# Reading a nanobody interface against a STAS domain, mutant by mutant

The target is a bacterial STAS domain-containing protein: MTAALTWEKQGETLALNGELDRDTLLSFWNARQQQMSAVQTVDVSGLSHVDSAGLAMLVRLRGERPEAPFVLSGVSANLQMLMSLYGVEFEFSQNA

The starting binder is a nanobody of 121 residues: EVQLLESGGGEVQPGGSLRLSCAASGFTVSRSFMSWYRQAPGKQREWVSTITYIGRTNYAESVKGRFTISRDNAKNTLYLQMSSLRAEDTAVYYCAAHSLVSSKGSHKRYWGQGTLVTVKP

Backbone model:
Amino acid sequence: MTAALTWEKQGETLALNGELDRDTLLSFWNARQQQMSAVQTVDVSGLSHVDSAGLAMLVRLRGERPEAPFVLSGVSANLQMLMSLYGVEFEFSQNA
Amino acid sequence: EVQLLESGGGEVQPGGSLRLSCAASGFTVSRSFMSWYRQAPGKQREWVSTITYIGRTNYAESVKGRFTISRDNAKNTLYLQMSSLRAEDTAVYYCAAHSLVSSKGSHKRYWGQGTLVTVKP
Repeated sequence: MTAALTWEKQGETLALNGELDRDTLLSFWNARQQQMSAVQTVDVSGLSHVDSAGLAMLVRLRGERPEAPFVLSGVSANLQMLMSLYGVEFEFSQNA
Repeated sequence: EVQLLESGGGEVQPGGSLRLSCAASGFTVSRSFMSWYRQAPGKQREWVSTITYIGRTNYAESVKGRFTISRDNAKNTLYLQMSSLRAEDTAVYYCAAHSLVSSKGSHKRYWGQGTLVTVKP
């Protein structure tokens, strides 16, 4: 099966690209321990699709970092609506 | 200038309570991640608790259920309510801030000077 989710880490930012859903999330989930090291921002501007399983993955990733949770950047209107539907709040990246 | 000034430390008996305060200036506490850390003599500084700017709170397992982090936005002040104190809670407690909304160094972490809490054995 072709992977439709990719990611890249640049400094303290991890960019997620493509589809983040029930069918695609497992590859990142299995790699998360290495890929989330020292990450302060998860850039989701490159996600074309996110479902409730993808959102749950983001929530669990945050829960694994209670001291200094990462912030999201590039949250689309559709993702914001999904968060509102499920009562999920995230800290968003803001201007310096 | 960003400044953090802790107060409220002192000596207390086991099982006792203290409330620590951290007066902040140069930024708005409700628009940053605010944390408490502590450092016992001869040990590394360890994380105690964080409150995010949307109000979510997290605690180290060793203090969960005994400590409560909170803030007063009108006073621009962070608090740590400590109860059921134990000898192992003896440490210098530090206030910290990061992810400041209006700061040019938003990844930078700012520290207070610390306040000593001593729980007598």

The site centres on two target loops, P66 to P69 and E89 to F92, along with V71 on a strand and R62 on a helix. It mixes acidic side chains with nonpolar surface. The nanobody meets it mainly through CDR2, the second of its three binding loops, with help from CDR1, CDR3 and the framework. Residues are numbered sequentially along each chain, not by an antibody scheme.

All structures and binding effects here are predicted from modelled interfaces, not measured. Each mutant is built on and compared with the baseline, the best design so far.

## 1. What does R to Q at position 56 do?

Result: The mutant is expected to be a much weaker binder.

In the baseline, R56 of CDR2 forms a salt bridge with target E91 and lies against target R62, despite their like charges. The mutant cannot be placed reliably on the target. Glutamine is polar but neutral, so losing the salt bridge is a likely cause.

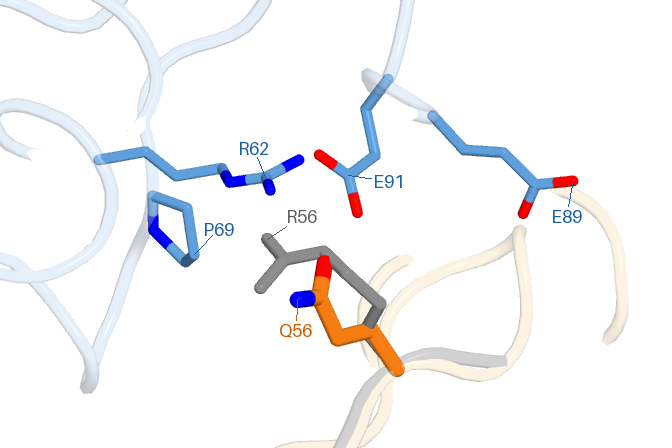
R to Q at position 56, overlaid on the baseline pose, with the old side chain gray, the new one orange and target R62, P69, E89 and E91 blue. Throughout, dashed lines are the polar contacts of just the one model drawn; the discussion ignores those that don't recur across predictions.

## 2. What about Y to T at position 53 with H to Y at position 107?

Result: A much weaker binder is expected.

Y53 in CDR2 rests against target E91 and hydrogen-bonds to the backbone of target F92, while H107 in CDR3 grazes target E12 and Q40. No dependable complex emerges for the mutant. Threonine may be too small to replace the ring, or tyrosine too bulky at 107, but the two effects cannot be separated.

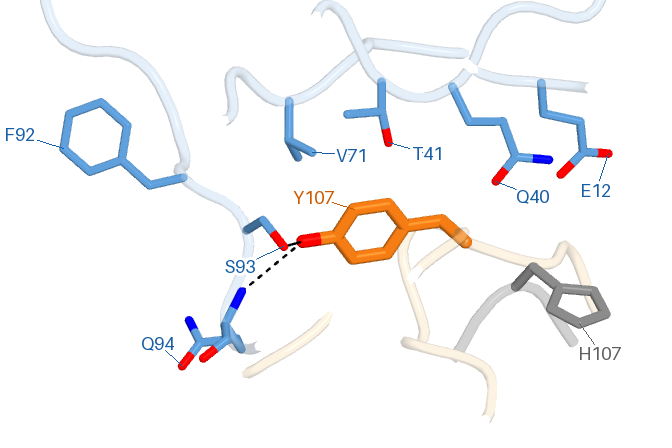
H to Y at position 107, with target residues including E12, Q40 and T41.

## 3. Does T to S at position 52 matter?

Result: Predicted binding is about the same, and the baseline stays.

Either residue at this CDR2 position touches target E91 and hydrogen-bonds to it. Both carry a hydroxyl, so threonine's extra methyl appears dispensable. Elsewhere, binder H107 gains a hydrogen bond to target Q40, and binder N58 loses one to the backbone of target P66.

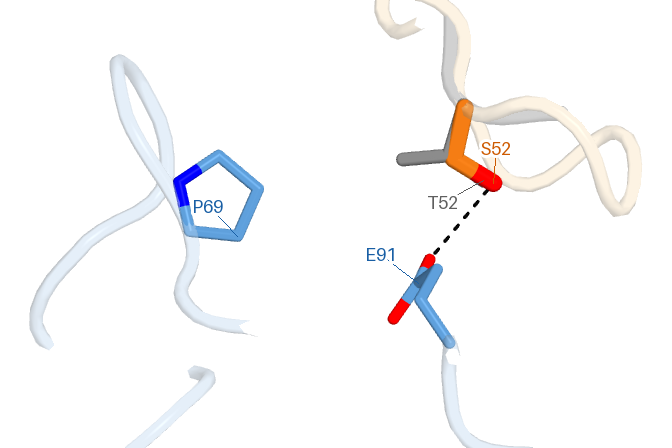
T to S at position 52, beside target P69 and E91.

## 4. How do I to L at position 54 and H to Q at position 98 fare?

Result: The mutant is expected to bind about as well as the baseline, and neither mutation is kept.

Leucine in CDR2 covers target E89, F90 and E91, as the similarly sized isoleucine does. In CDR3, position 98 trades a faint touch on target A68 for one on Q40. Binder H107 adds hydrogen bonds to target Q40 and T41, while binder N58 loses its bond to target P66.

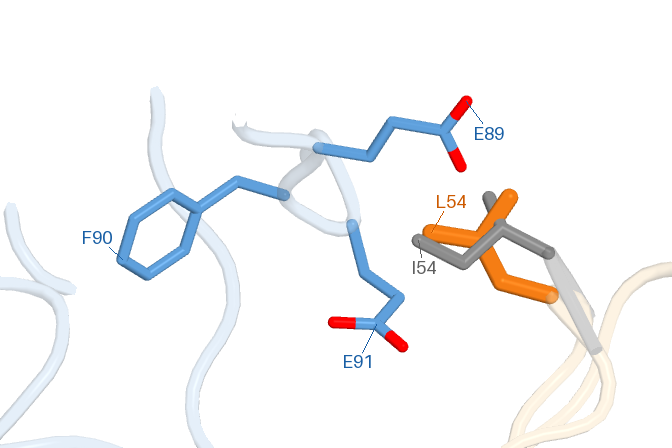
I to L at position 54, against target E89, F90 and E91.

## 5. What follows from R to W at position 109?

Result: This one is expected to be a weaker binder.

R109 in CDR3 makes a salt bridge with target E67. Tryptophan is bulky and uncharged, which probably suits this acidic spot less well. The mutant's position on the target is too uncertain to show new contacts.

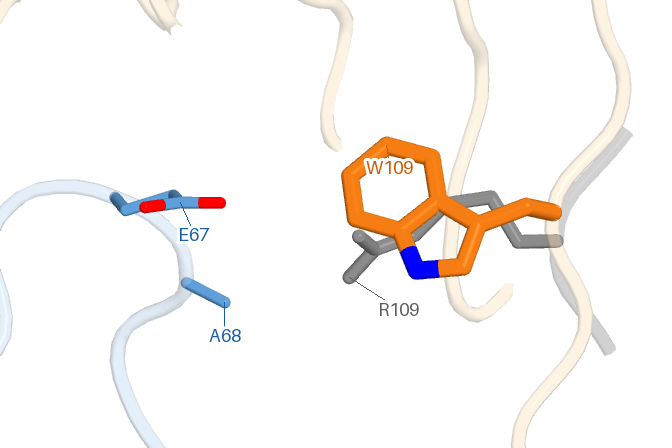
R to W at position 109, near target E67 and A68.

## 6. What if I to L at position 54 comes with K to Y at position 104?

Result: The pair is expected to make a weaker binder.

Binder I54 lies along target E89 to E91, whereas K104 in CDR3 has no lasting contact. The mutant has no well-defined pose. Since leucine is tolerated in mutant 4, suspicion falls on the new tyrosine or the combination, though the contacts do not explain why.

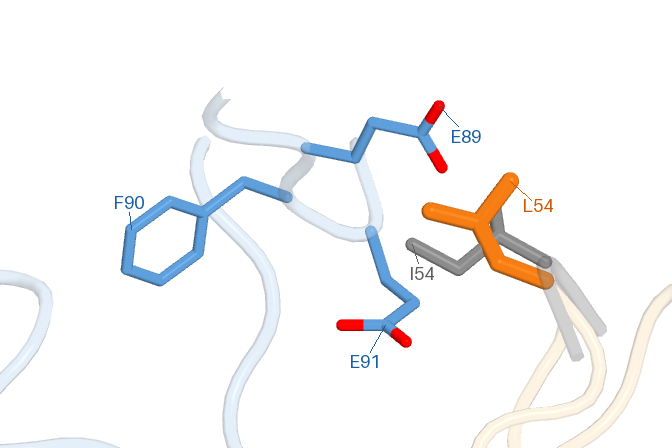
I to L at position 54, with target E89, F90 and E91.

## 7. What comes of I to A at position 54 plus V to A at position 101?

Result: Expected binding is much weaker.

Both mutations shorten nonpolar side chains, and the modelled complex becomes unreliable. Binder I54 covers target E89 to E91, while V101 in CDR3 only brushes target Q94, N95 and A96. Lost packing at 54 is plausible, but neither alanine is tested alone.

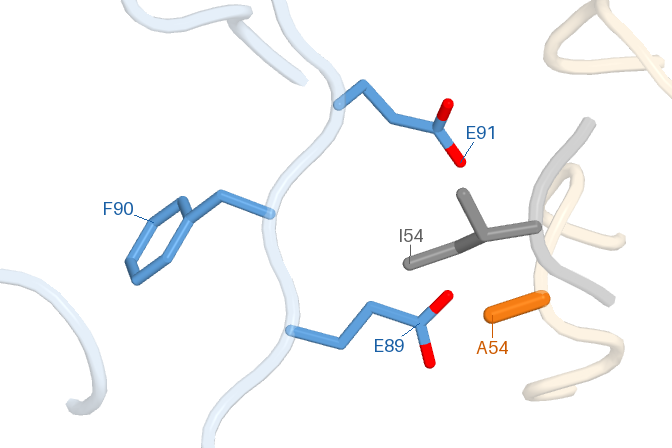
I to A at position 54, beside target E89, F90 and E91.

## 8. How about F to K at position 33 and R to Y at position 109?

Result: Together they are expected to give a much weaker binder.

F33 in CDR1 sits against target P69, V71 and E91. Lysine offers no flat ring for that largely nonpolar patch, and tyrosine cannot replace binder R109's salt bridge with target E67. Either loss could matter, and there is no trustworthy pose to inspect.

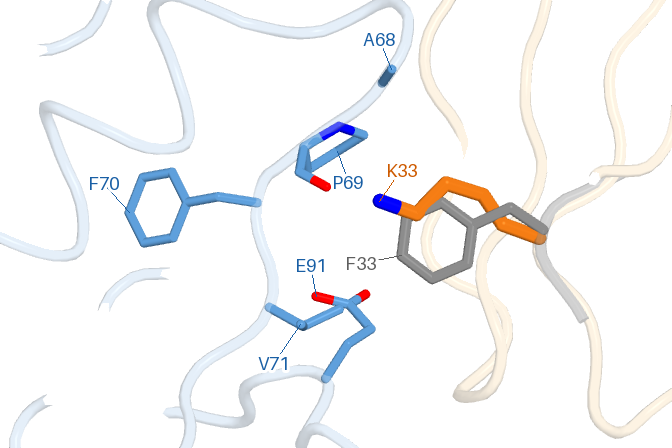
F to K at position 33, overlaid on the baseline pose, with target A68 to V71 and E91.

## 9. Does S to A at position 106 change anything?

Result: The mutant is expected to be an equally good binder, more or less, so the baseline holds.

Neither serine nor alanine at this CDR3 position keeps in contact with the target, which suggests the hydroxyl is not needed. A hydrogen bond appears between binder H107 and target Q40 without a clear benefit.

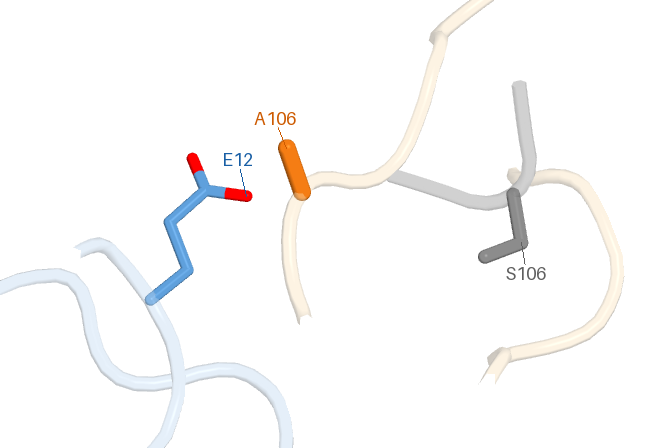
S to A at position 106, with the baseline overlaid on the mutant's pose and target E12 shown.

## 10. What happens with R to L at position 56?

Result: Leucine is expected to make this a much weaker binder.

It could in principle pack against target R62, but it cannot form arginine's salt bridge with target E91, and no convincing pose is found. With polar glutamine and nonpolar leucine both faring badly, the position seems to need arginine's charge, its reach, or both.

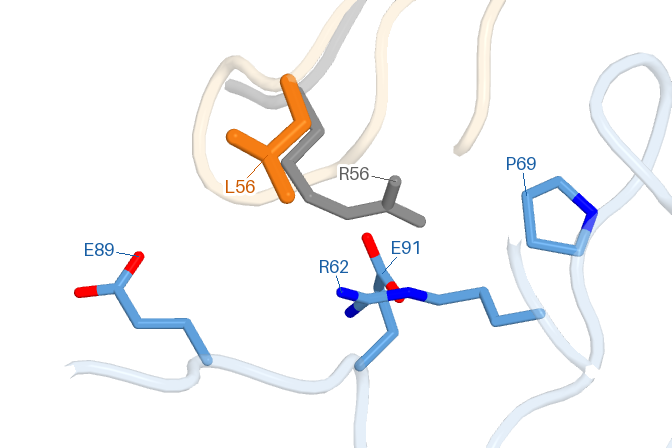
R to L at position 56, overlaid on the baseline pose, with target R62, P69, E89 and E91.

## 11. What is the effect of K to T at position 104?

Result: Expected binding is essentially unchanged, and the mutation is not kept.

Neither side chain engages the target steadily. The lysine's charge thus looks dispensable, so its removal alone is unlikely to explain mutant 6.

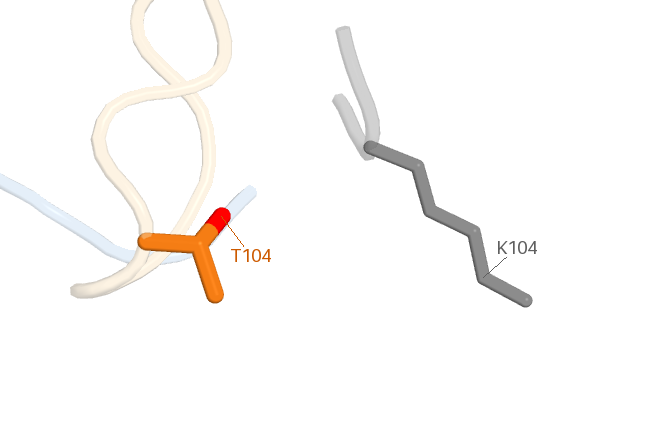
K to T at position 104, with the baseline overlaid on the mutant's pose and no target residue close enough to draw.

## 12. How does N to I at position 58 play out?

Result: The prediction is a much weaker binder.

N58 in CDR2 touches target P66 and hydrogen-bonds to its backbone. Isoleucine's branched, nonpolar side chain cannot make that bond, and the mutant's placement is uncertain. Yet mutants 3 and 4 lose the bond with no net cost, so poor shape or polarity may matter more than the bond itself.

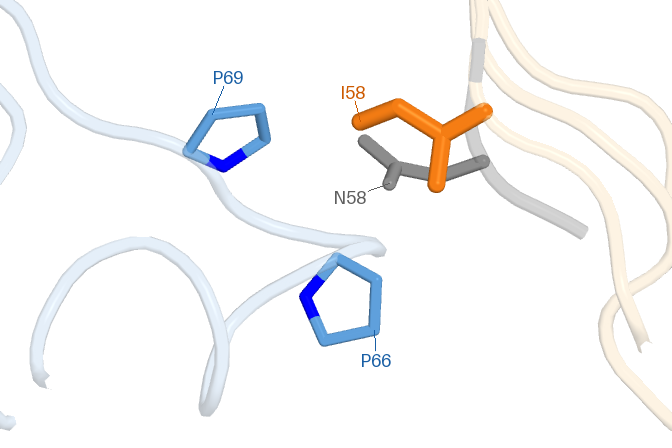
N to I at position 58, next to target P66 and P69.

## 13. What does H to R at position 98 do?

Result: The mutant is expected to be a stronger binder and becomes the baseline.

Histidine at this CDR3 position only skims target A68. Arginine lies against target Q40 and hydrogen-bonds both to it and to the backbone of target P69. Its length and hydrogen-bond donors probably let it reach partners that histidine cannot, and that glutamine does not bond to in mutant 4.

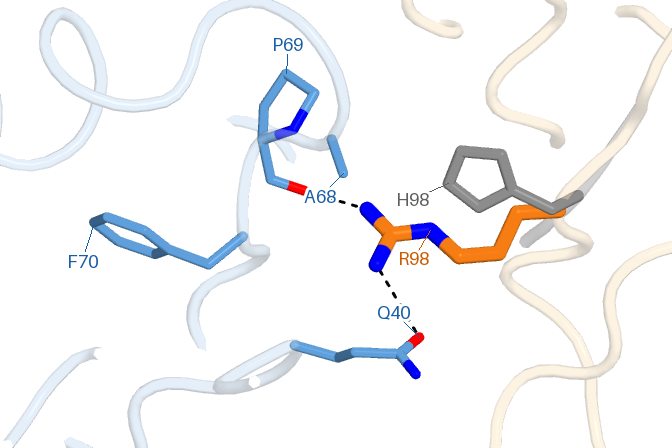
H to R at position 98, among target Q40, A68, P69 and F70.

## 14. What about T to S at position 52 with H to I at position 107?

Result: A stronger binder is expected, and both mutations join R98 in the baseline.

Binder S52 keeps the hydrogen bond to target E91, while I107 replaces a hydrogen bond to target Q40 with packing. Binder R98 shifts its packing from target Q40 to A68, and framework Y37 loses its contacts with target E67. Serine alone is neutral in mutant 3, which hints at a role for isoleucine, but neither is isolated on this baseline.

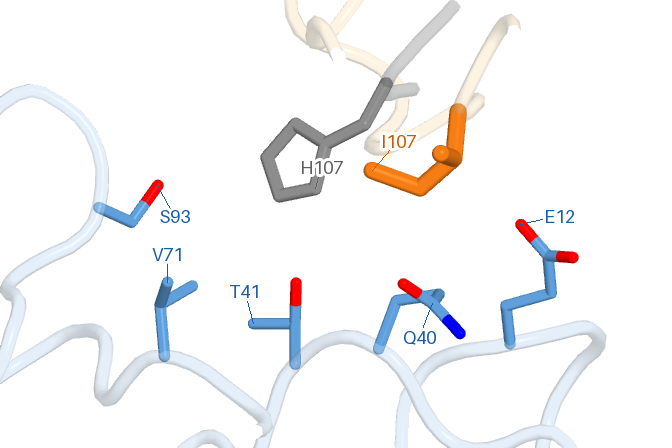
H to I at position 107, with target E12, Q40, T41, V71 and S93.

## 15. How does R to W at position 98 fare?

Result: This mutant is expected to be a much weaker binder.

Binder R98 links target Q40 and the P69 backbone through hydrogen bonds while resting on target A68. With tryptophan, the complex cannot be modelled with confidence. A broad, rigid ring presumably cannot reproduce that polar bridge.

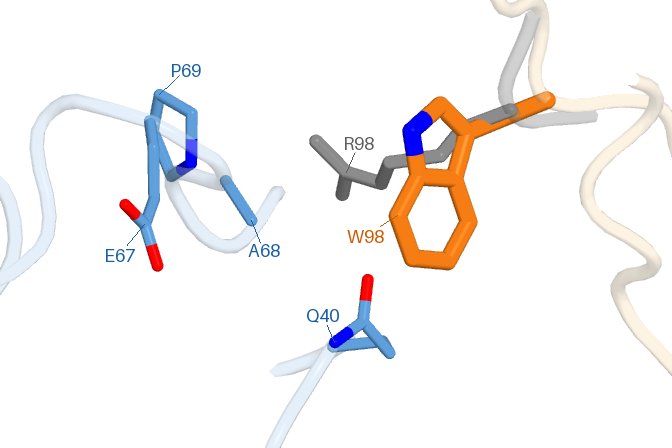
R to W at position 98, overlaid on the baseline pose, with target Q40, E67, A68 and P69.

## 16. What if Y to R at position 53 accompanies R to K at position 98?

Result: The combination is expected to be a much weaker binder.

Binder Y53 now leans on target V71 as well as E91, and bonds to the F92 backbone. Arginine replaces its ring with a flexible, charged chain. At 98, lysine keeps the charge but lacks arginine's broad hydrogen-bonding tip. The pose is unresolved, and either mutation could be responsible.

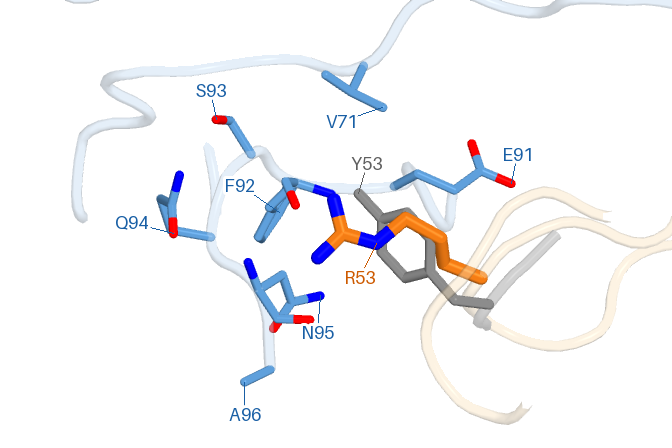
Y to R at position 53, overlaid on the baseline pose, with target V71 and E91 to A96.

## 17. What comes of Y to F at position 53?

Result: The mutant is expected to be a much stronger binder, and F53 enters the baseline.

Removing the hydroxyl gives up the hydrogen bond to target F92, but the ring stays against target V71 and E91. In CDR3, L100 gains packing with target S93, and R109 gains a salt bridge to target E12 and contact with Q40, which binder I107 lets go. The plain ring may allow the nanobody to settle into a better overall fit.

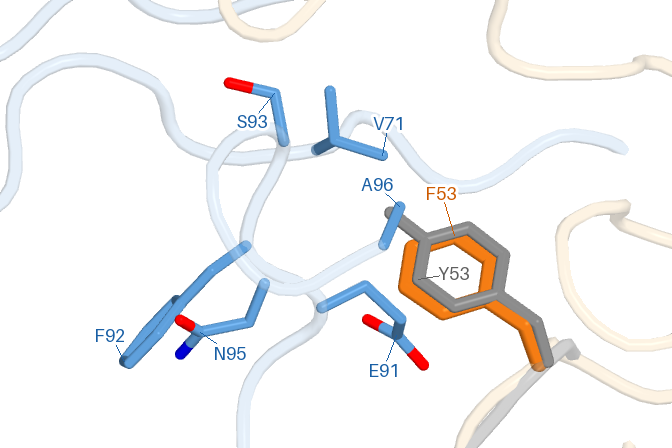
Y to F at position 53, with target residues including V71, E91 and F92.

## 18. What happens with S to Q at position 102?

Result: A weaker binder is expected, so serine stays.

S102 in CDR3 lightly touches target S93, whereas glutamine finds no steady partner. Binder I107 regains target Q40, but binder R31 and L100 lose target A96, and the backbone of binder S103 loses its hydrogen bond to target S93. The longer side chain may disturb how the loop meets the target's tail.

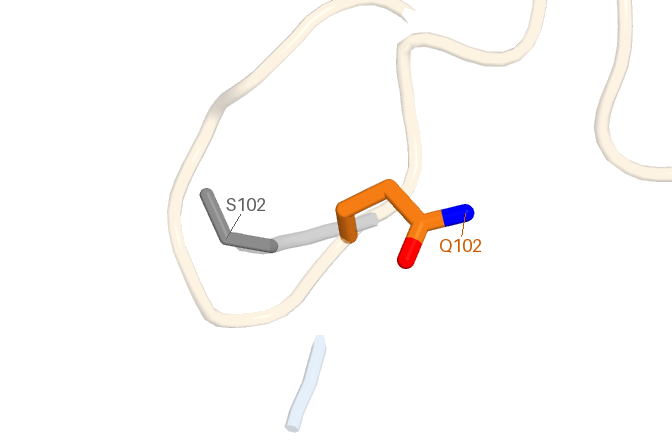
S to Q at position 102, with no target residue close enough to draw.

## What this target wants from a binder

The best design of the series is mutant 17: EVQLLESGGGEVQPGGSLRLSCAASGFTVSRSFMSWYRQAPGKQREWVSTISFIGRTNYAESVKGRFTISRDNAKNTLYLQMSSLRAEDTAVYYCAARSLVSSKGSIKRYWGQGTLVTVKP

It carries T to S at position 52, Y to F at position 53, H to R at position 98 and H to I at position 107. Its interface is modelled with confidence, and it is expected to be a much stronger binder than the start.

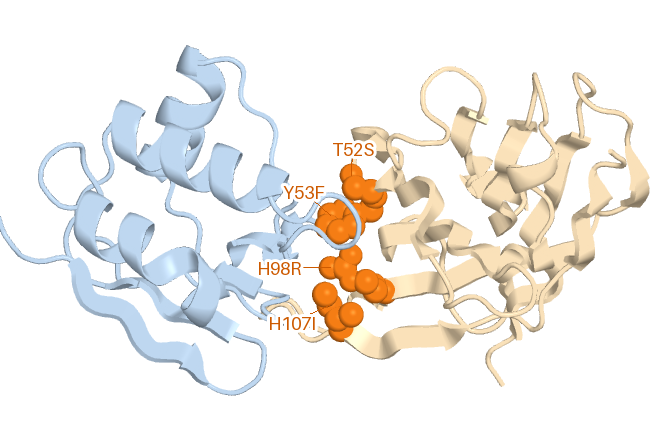
The whole final complex, with the target pale blue, the binder pale orange and the side chains that differ from the start as orange spheres.

The predictions favor a binder that surrounds target E91: arginine at 56 for the salt bridge, a small hydroxyl side chain at 52, and isoleucine or perhaps leucine at 54. Phenylalanines at 33 and 53 cover the adjoining surface around target V71. Binder W47, T50 and N58 hold the target loop at P66 and E67 through packing and hydrogen bonds to its backbone.

In CDR3, they favor arginine at 98 to span target Q40 and the P69 backbone, and arginine at 109 to pair with a target glutamate. A small residue at 102 appears to help binder L100 and S103 stay against the target's tail. Positions 104 and 106 tolerate the small replacements tried.

The mutations to avoid, by these predictions, are neutral replacements for R56 or R109, isoleucine at 58, tryptophan at 98 and glutamine at 102. Removing the rings at 33 or 53 and shrinking I54 also look risky, although that evidence comes only from paired mutations.